Side-chain swaps in a nanobody directed at a Tol-pal system-associated acyl-CoA thioesterase

Target, the Tol-pal system-associated acyl-CoA thioesterase from Pseudomonadota: MKGESIFRVYYEDTDAGGIVYHANYLRFMERGRAEWLRSLGLDQNILKTDYSILFVVVKSEIYYKSPARLDDQIKVFTEVKQLKRASVIFAQRIENSLVELCMANNVVACVDSKSLVPKRIPDQLLGIFTNGD

Starting nanobody binder, numbered sequentially along the chain: EVQLVESGGGLVQAGGSLGLSCSASGLIFSRYSMGWYRQAPGKQREFVARILVHGIPLYADTVKGRFTISRDNAKNTVYLQMNSLKPEDTAVYYCSSKELDGPPYWGQGTLVTVSS

Computed backbone of the complex, before any changes:
């Protein structure tokens, strides 16, 4: 159930002061969740075509600890904290080589891919998400 | 050029069994998830089964327990074993291939008719 992804901080990720703009940590975490899903042999297109579902973020609670800087190599850690009937709570954190940069709880809801109304997570996917890695 | 060729369709009595196969060419087969979809007259195409690159099978609820998907990467072939067939299973069955982050490819389909 754990994922680890490595990214480089590029100029486009930083502000004029050379540190990562705070909202971009959420983008790194989204990439981390996407890579976690891929490690299970899935992508969002398979979820859409096979189950008519999407996962959408409905809440993020993020704590910023230390800044990331241009050219930093960062690690995004992704873990399923809780599986619910129609949502997943991810515990995610980001480190560089020295320190923890931020941590978050990200709540994603399972919704119908056309109507965006909440939809139950298929049982086969719950089994895959609990046995991930 | 990617080509998917289904075979094994035909007429079968309710309660019977039928095996479908799909041969793939023009792709690195082991990198693709392989799937089966079906379309009955007047209905939308629907998911039947998929086998992921790691070998994990997924099934639509309507076929779970009756159908088995498998793959043979050495032969570039995916199989769908259909048991306990019902008239509602009558459809054209399409093979599909999907690389992660890539577009799906489709075969031309094979007709399965289940008589009551």
């Amino acid at each position: 159930m754990k994922g680890e992804s490595i990214f480089r901080v590029y100029y486009e990720d930083t502000d004029a002061g050379g540190i990562v703009y705070h909202a971009n940590y959420l983008r790194f975490m989204e990439r981390g969740r996407a890579e976690w899903l891929r490690s299970l042999g899935l992508d969002q297109n398979i979820l859409k075509t096979d189950y008519s579902i999407l996962f959408v973020v409905v809440k993020s609670e993020i704590y910023y600890k230390s800044p990331a800087r241009l050219d930093d190599q960062i690690k995004v850690f992704t873990e399923v904290k809780q599986l619910k009937r129609a949502s997943v709570i991810f515990a995610q954190r980001i480190e560089n080589s020295l320190v923890e940069l931020c941590m978050a709880n990200n709540v994603v809801a399972c919704v119908d891919s056309k109507s965006l109304v909440p939809k139950r997570i298929p049982d086969q996917l719950l089994g895959i998400f609990t046995n991930g890695d | 050029e990617v080509q998917l060729v289904e075979s094994g369709g035909g007429l079968v009595q309710a309660g019977g069994s039928l095996g479908l196969s799909c041969s793939a060419s023009g792709l690195i087969f082991s990198r693709y998830s392989m799937g089966w979809y079906r379309q009955a007259p007047g209905k939308q195409r629907e998911f039947v089964a998929r086998i992921l690159v790691h070998g994990i099978p997924l099934y639509a609820d309507t076929v779970k327990g009756r159908f088995t998907i498998s793959r043979d990467n050495a032969k570039n072939t995916v199989y769908l074993q259909m048991n306990s067939l019902k008239p509602e299973d009558t459809a054209v069955y399409y093979c599909s291939s999907k690389e992660l982050d890539g577009p799906p490819y489709w075969g031309q389909g094979t007709l399965v008719t289940v008589s009551s």

All structures described here, and every gain, loss or lack of change, were computed rather than measured.

Step 1. Modeling suggested that, upon R50I+L58V, the binder lost much of its affinity relative to the starting design, which served as the first reference. In CDR2, R50 had formed a salt bridge with target D50 and rested against I46, while L58 had packed against target Y51. The variant could not be placed reliably on the target. Isoleucine cannot pair with a carboxylate and valine has less reach than leucine, so either swap could have been responsible.

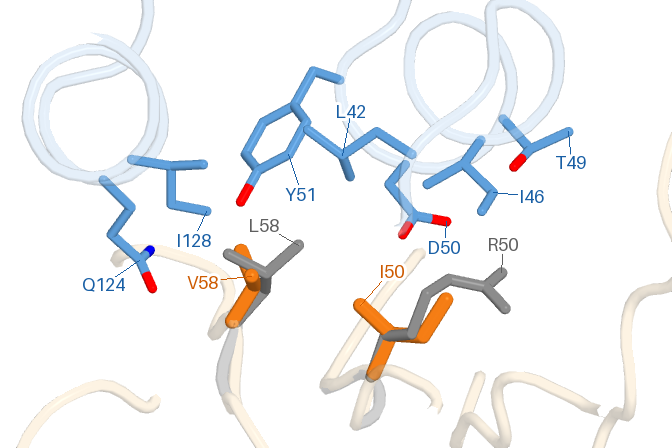
R50I+L58V overlaid on the reference pose near target I46, D50 and Y51, with old side chains in gray, new ones in orange and target residues in blue. The close-ups each come from a single predicted structure, whose polar contacts are dashed; a bond that most other predictions lack is treated as absent in the text.

Step 2. The swaps V53K+L58S had a clear predicted consequence for complex formation: a large loss. In CDR2, V53 had only grazed target G41, whereas L58 had lain against the ring of target Y51. No dependable binding mode emerged. A small, polar serine probably replaced that nonpolar contact poorly, although the added lysine charge could also have interfered.

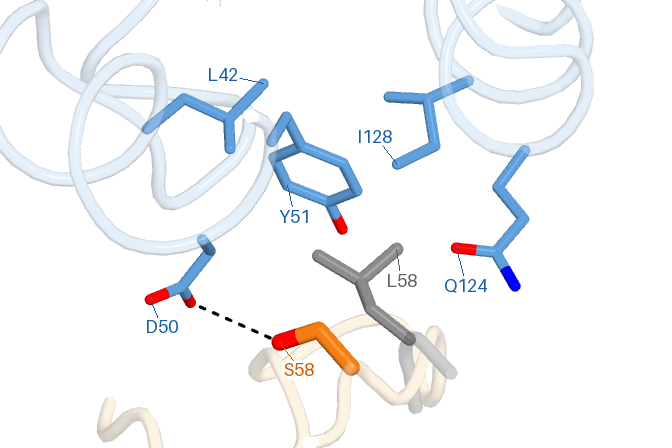
L58S shown with target L42, D50, Y51, Q124 and I128.

Step 3. Predicted binding after H54Q+L100H was far worse than that of the reference. H54 in CDR2 had touched target L40, and L100 in CDR3 had nestled against target R38, G41, L42 and D43. The model found no convincing placement for the variant. A polar imidazole may have been ill suited to the surface that leucine covered, but its effect was not separated from that of the glutamine.

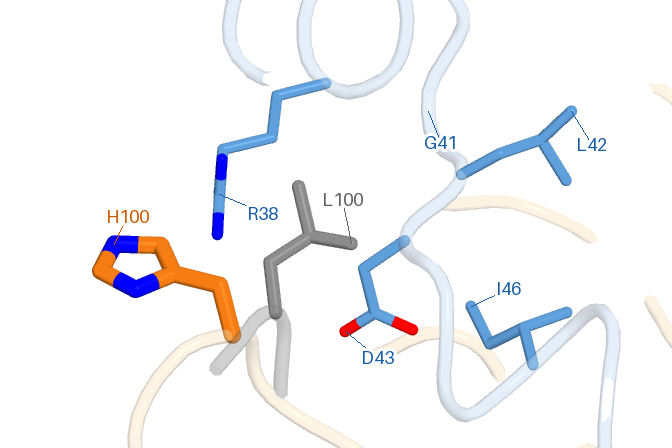
L100H overlaid on the reference pose beside target R38, G41, L42 and D43.

Step 4. With H54D+P57R, modeling indicated that the binder lost substantial affinity, and the complex was no longer well defined. Both swaps lay in CDR2, where H54 had met target L40 and P57 had brushed target Q124. Aspartate would bring a charge close to a nonpolar residue, and removing proline could loosen the loop. Both explanations remained conjectural.

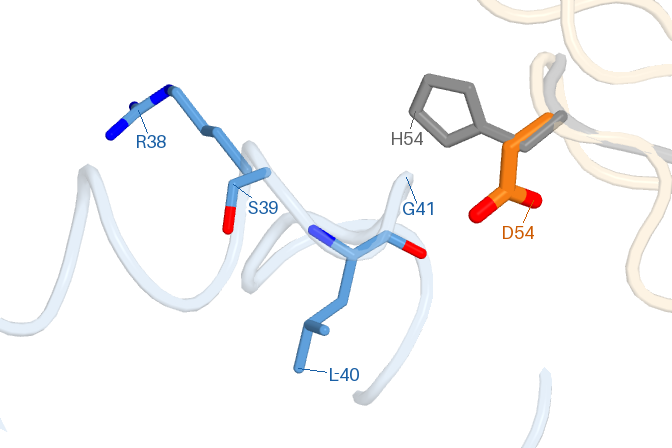
H54D overlaid on the reference pose near target R38, S39, L40 and G41.

Step 5. For R50H+E99N, the computed effect on complex formation was a large loss, with no reliable pose. E99 in CDR3 had made only marginal contact with target D43, so suspicion fell mainly on the binder's position 50. Histidine is shorter than arginine and mostly uncharged at neutral pH, making it an unlikely substitute in the salt bridge to target D50.

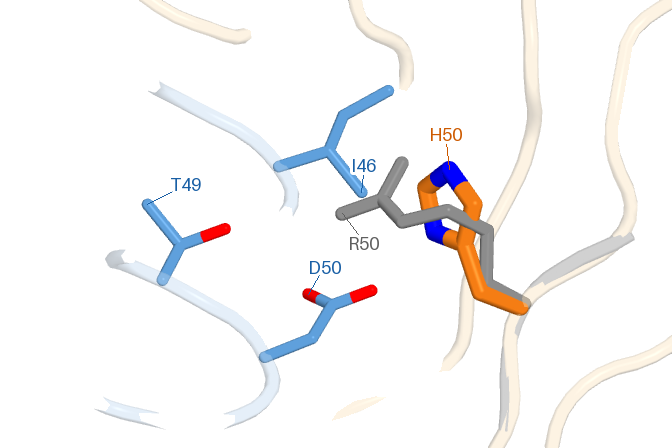
R50H overlaid on the reference pose beside target I46, T49 and D50.

Step 6. After I56V+Y59R, both in CDR2, predicted binding was on par with that of the reference. V56 packed against target I128 as isoleucine had, and R59 kept the backbone hydrogen bond to target Q124. A main-chain bond need not depend on the side chain, which probably explained why so different a residue was tolerated. The starting design remained the reference.

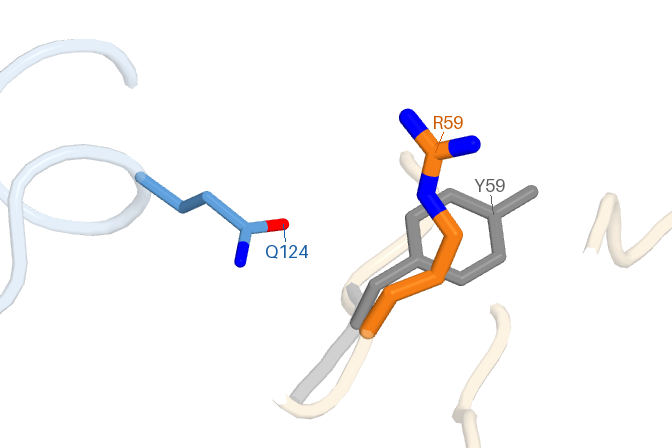
Y59R shown with target Q124.

Step 7. Modeling suggested that, upon H54S+Y59F in CDR2, the binder gained affinity for the target. S54 made no lasting target contact, giving up the histidine's packing against L40, while F59 preserved the backbone hydrogen bond to target Q124. These contacts did not explain the improvement, although they showed that the histidine was dispensable in this combination. Both swaps were carried forward in the new reference.

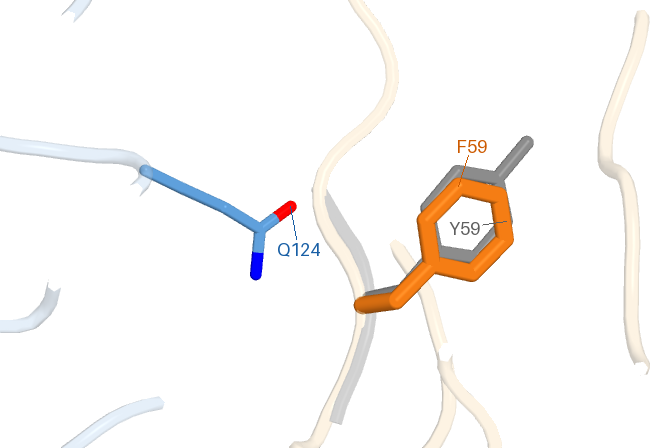
Y59F shown with target Q124.

Step 8. The predicted consequence of Y32N+D101G for complex formation was a gain. Position 32 in CDR1 had no stable target contact before or after. In CDR3, D101 had formed a salt bridge with target R38 but had also held its negative charge near target D43. Glycine removed both interactions and kept the backbone hydrogen bond to D43. Relief of repulsion may have outweighed the lost salt bridge, though a contribution from N32 could not be excluded. This variant became the reference.

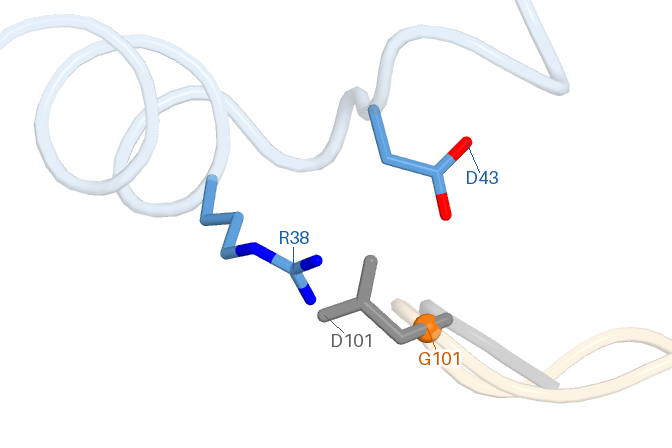
D101G shown with target R38 and D43.

Step 9. Binding after K98Y+P103D, both in CDR3, was predicted to be better than that of the reference. K98 had formed a salt bridge with target D43 and touched I46. Y98 instead hydrogen-bonded to target D43 and N45 and packed against D43 and I46. A broad ring tipped with a hydroxyl plausibly suited this partly polar, partly nonpolar patch. Position 103 had no persistent target contact as either residue, but an indirect effect on the loop was possible. Both swaps entered the reference.

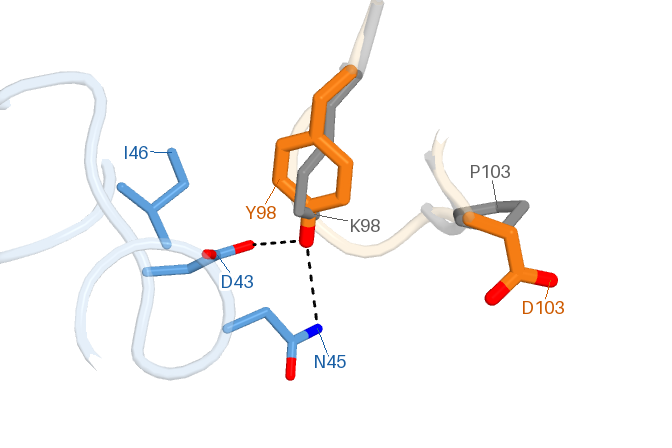
K98Y+P103D shown with target D43, N45 and I46.

Step 10. Upon R50S+L52W in CDR2, the modeled binder lost a great deal of affinity and had no trustworthy pose. Serine could not reproduce the arginine's salt bridge to target D50 and was probably too short to reach I46. L52 had packed against target L42, where the much larger tryptophan may have been hard to accommodate.

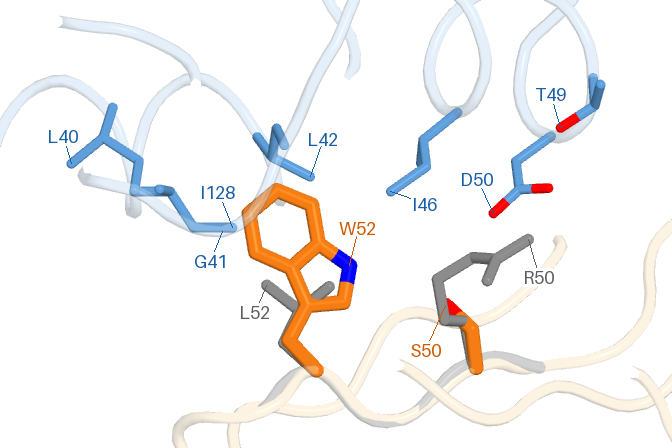
R50S+L52W overlaid on the reference pose near target L42, I46 and D50.

Step 11. For R50G+Y98M, the expected consequence for complex formation was a large loss, and the binding mode was left unresolved. Glycine removed the CDR2 side chain that had engaged target I46 and D50. In CDR3, methionine lacked the hydroxyl available to tyrosine for bonding with target D43 and N45. Two neighboring anchors were thus probably weakened at once.

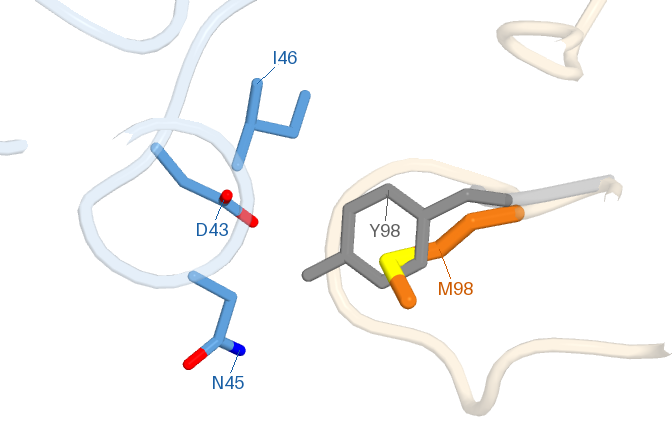
Y98M overlaid on the reference pose beside target D43, N45 and I46.

Step 12. Predicted binding after L100F+G101D in CDR3 was worse than that of the reference. F100 covered the same target residues as leucine, namely R38, G41, L42 and D43. The restored D101 regained its salt bridge with target R38, but the backbone hydrogen bond to D43 disappeared, as did a contact that binder L58 made with target Q124 in the reference. As in step 8, the design with glycine fared better than the one with aspartate, although here the bulkier phenylalanine might also have shifted the loop.

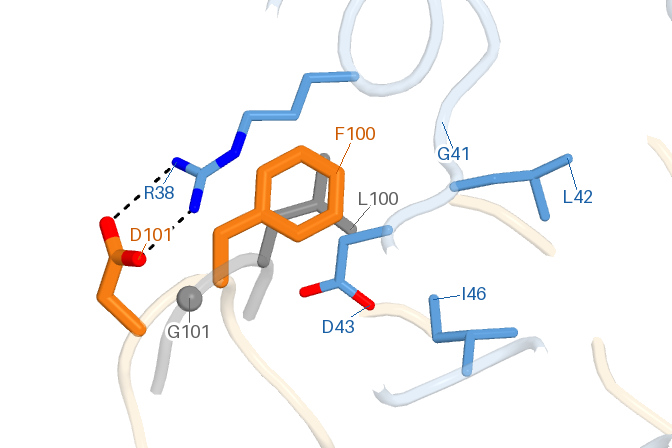
L100F+G101D shown with target R38, G41, L42 and D43.

Step 13. Modeling suggested that, upon Y98R+G101N in CDR3, the binder's affinity fell sharply. R98 only skimmed target N45, I46 and T49, lacking the tyrosine's hydrogen bonds and forming no salt bridge with D43 despite its positive charge. N101 retained the backbone bond to target D43, while binder L58 lost contact with target Q124. The contacts pointed mainly to position 98, where fit appeared to matter more than complementary charge.

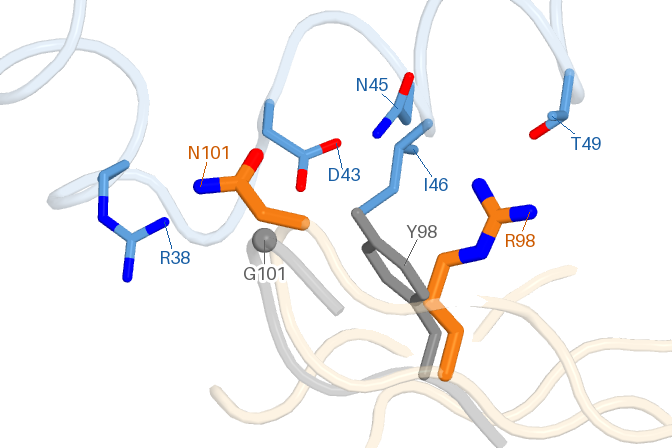
Y98R+G101N shown with target R38, D43, N45, I46 and T49.

Step 14. The computed consequence of Y98H+L100D, both in CDR3, was a large loss in complex formation. H98 kept a hydrogen bond to target D43 and packed against N45 and I46, but no longer hydrogen-bonded to N45. D100 packed against target R38 and formed a salt bridge with it, yet gave up the leucine's packing on G41, L42 and D43 and placed a like charge near D43. Binder L58 picked up a contact with target Y51. The new interactions apparently did not offset the repulsion and reduced coverage.

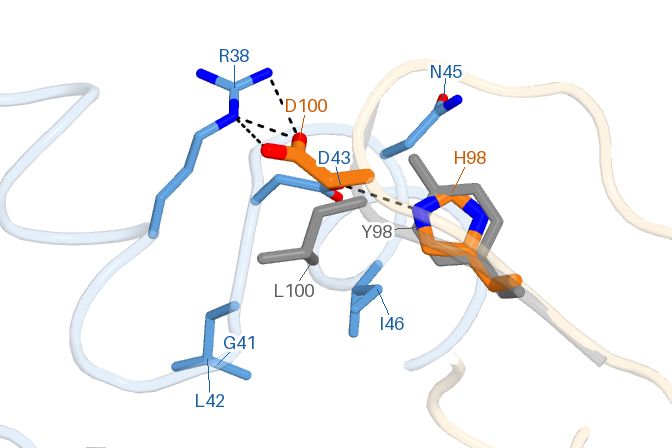
Y98H+L100D shown with target R38, G41, L42, D43, N45 and I46.

Step 15. After Y98M+L100V in CDR3, predicted binding was far worse than that of the reference. M98 retained packing against target I46 but none of the tyrosine's hydrogen bonds. The shorter V100 still met target R38 and D43 but no longer reached G41 or L42. Elsewhere, binder R50 gained packing against target D50, and the backbone of binder G102 hydrogen-bonded to target N45. These additions seemingly could not make up for the looser fit at positions 98 and 100.

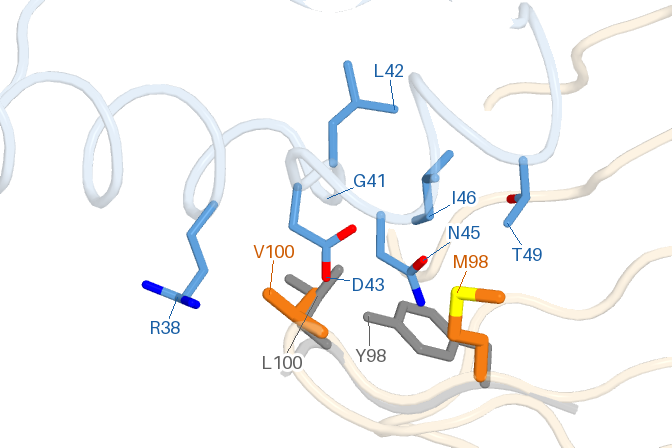
Y98M+L100V shown with target R38, G41, L42, D43, N45 and I46.

The best design overall was the reference established in step 9, carrying Y32N+H54S+Y59F+K98Y+D101G+P103D. Its modeled interface was well defined, and it was predicted to bind far better than the starting design.

Final sequence: EVQLVESGGGLVQAGGSLGLSCSASGLIFSRNSMGWYRQAPGKQREFVARILVSGIPLFADTVKGRFTISRDNAKNTVYLQMNSLKPEDTAVYYCSSYELGGDPYWGQGTLVTVSS

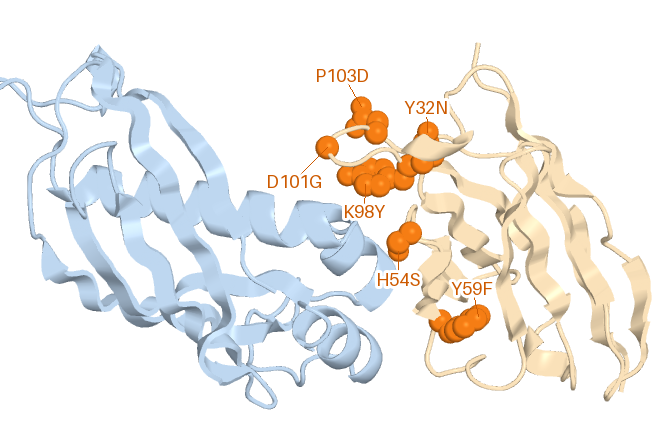
The whole final complex, with the target in pale blue, the binder in pale orange and side chains differing from the start as orange spheres.

Because swaps were always paired, the preferences at individual positions were inferences. The predictions favored a binder centered on the target's helical residues N45, I46 and D50 and the adjoining G41–D43 loop. Target D50 was met by binder R50 and by framework residues Y37, through a hydrogen bond, and F47, through packing. In CDR3, the favored arrangement was tyrosine at 98 to combine hydrogen bonding with packing, leucine at 100 to span target R38 and the loop, and glycine at 101 to offer a backbone bond without charge.

In CDR2, the predictions favored aliphatic side chains: L52 against target L42, isoleucine or valine at 56 against I128, and L58 near Q124 and Y51. Position 59 acted through its backbone and accepted varied side chains, and a small serine sufficed at 54. They argued against replacing binder R50, which always accompanied the loss of a reliable pose, against shortening L58 or L100, and against exchanging Y98 for methionine, arginine or histidine. They also disfavored acidic residues at binder positions 100 and 101, close to target D43, even when these formed a salt bridge with target R38.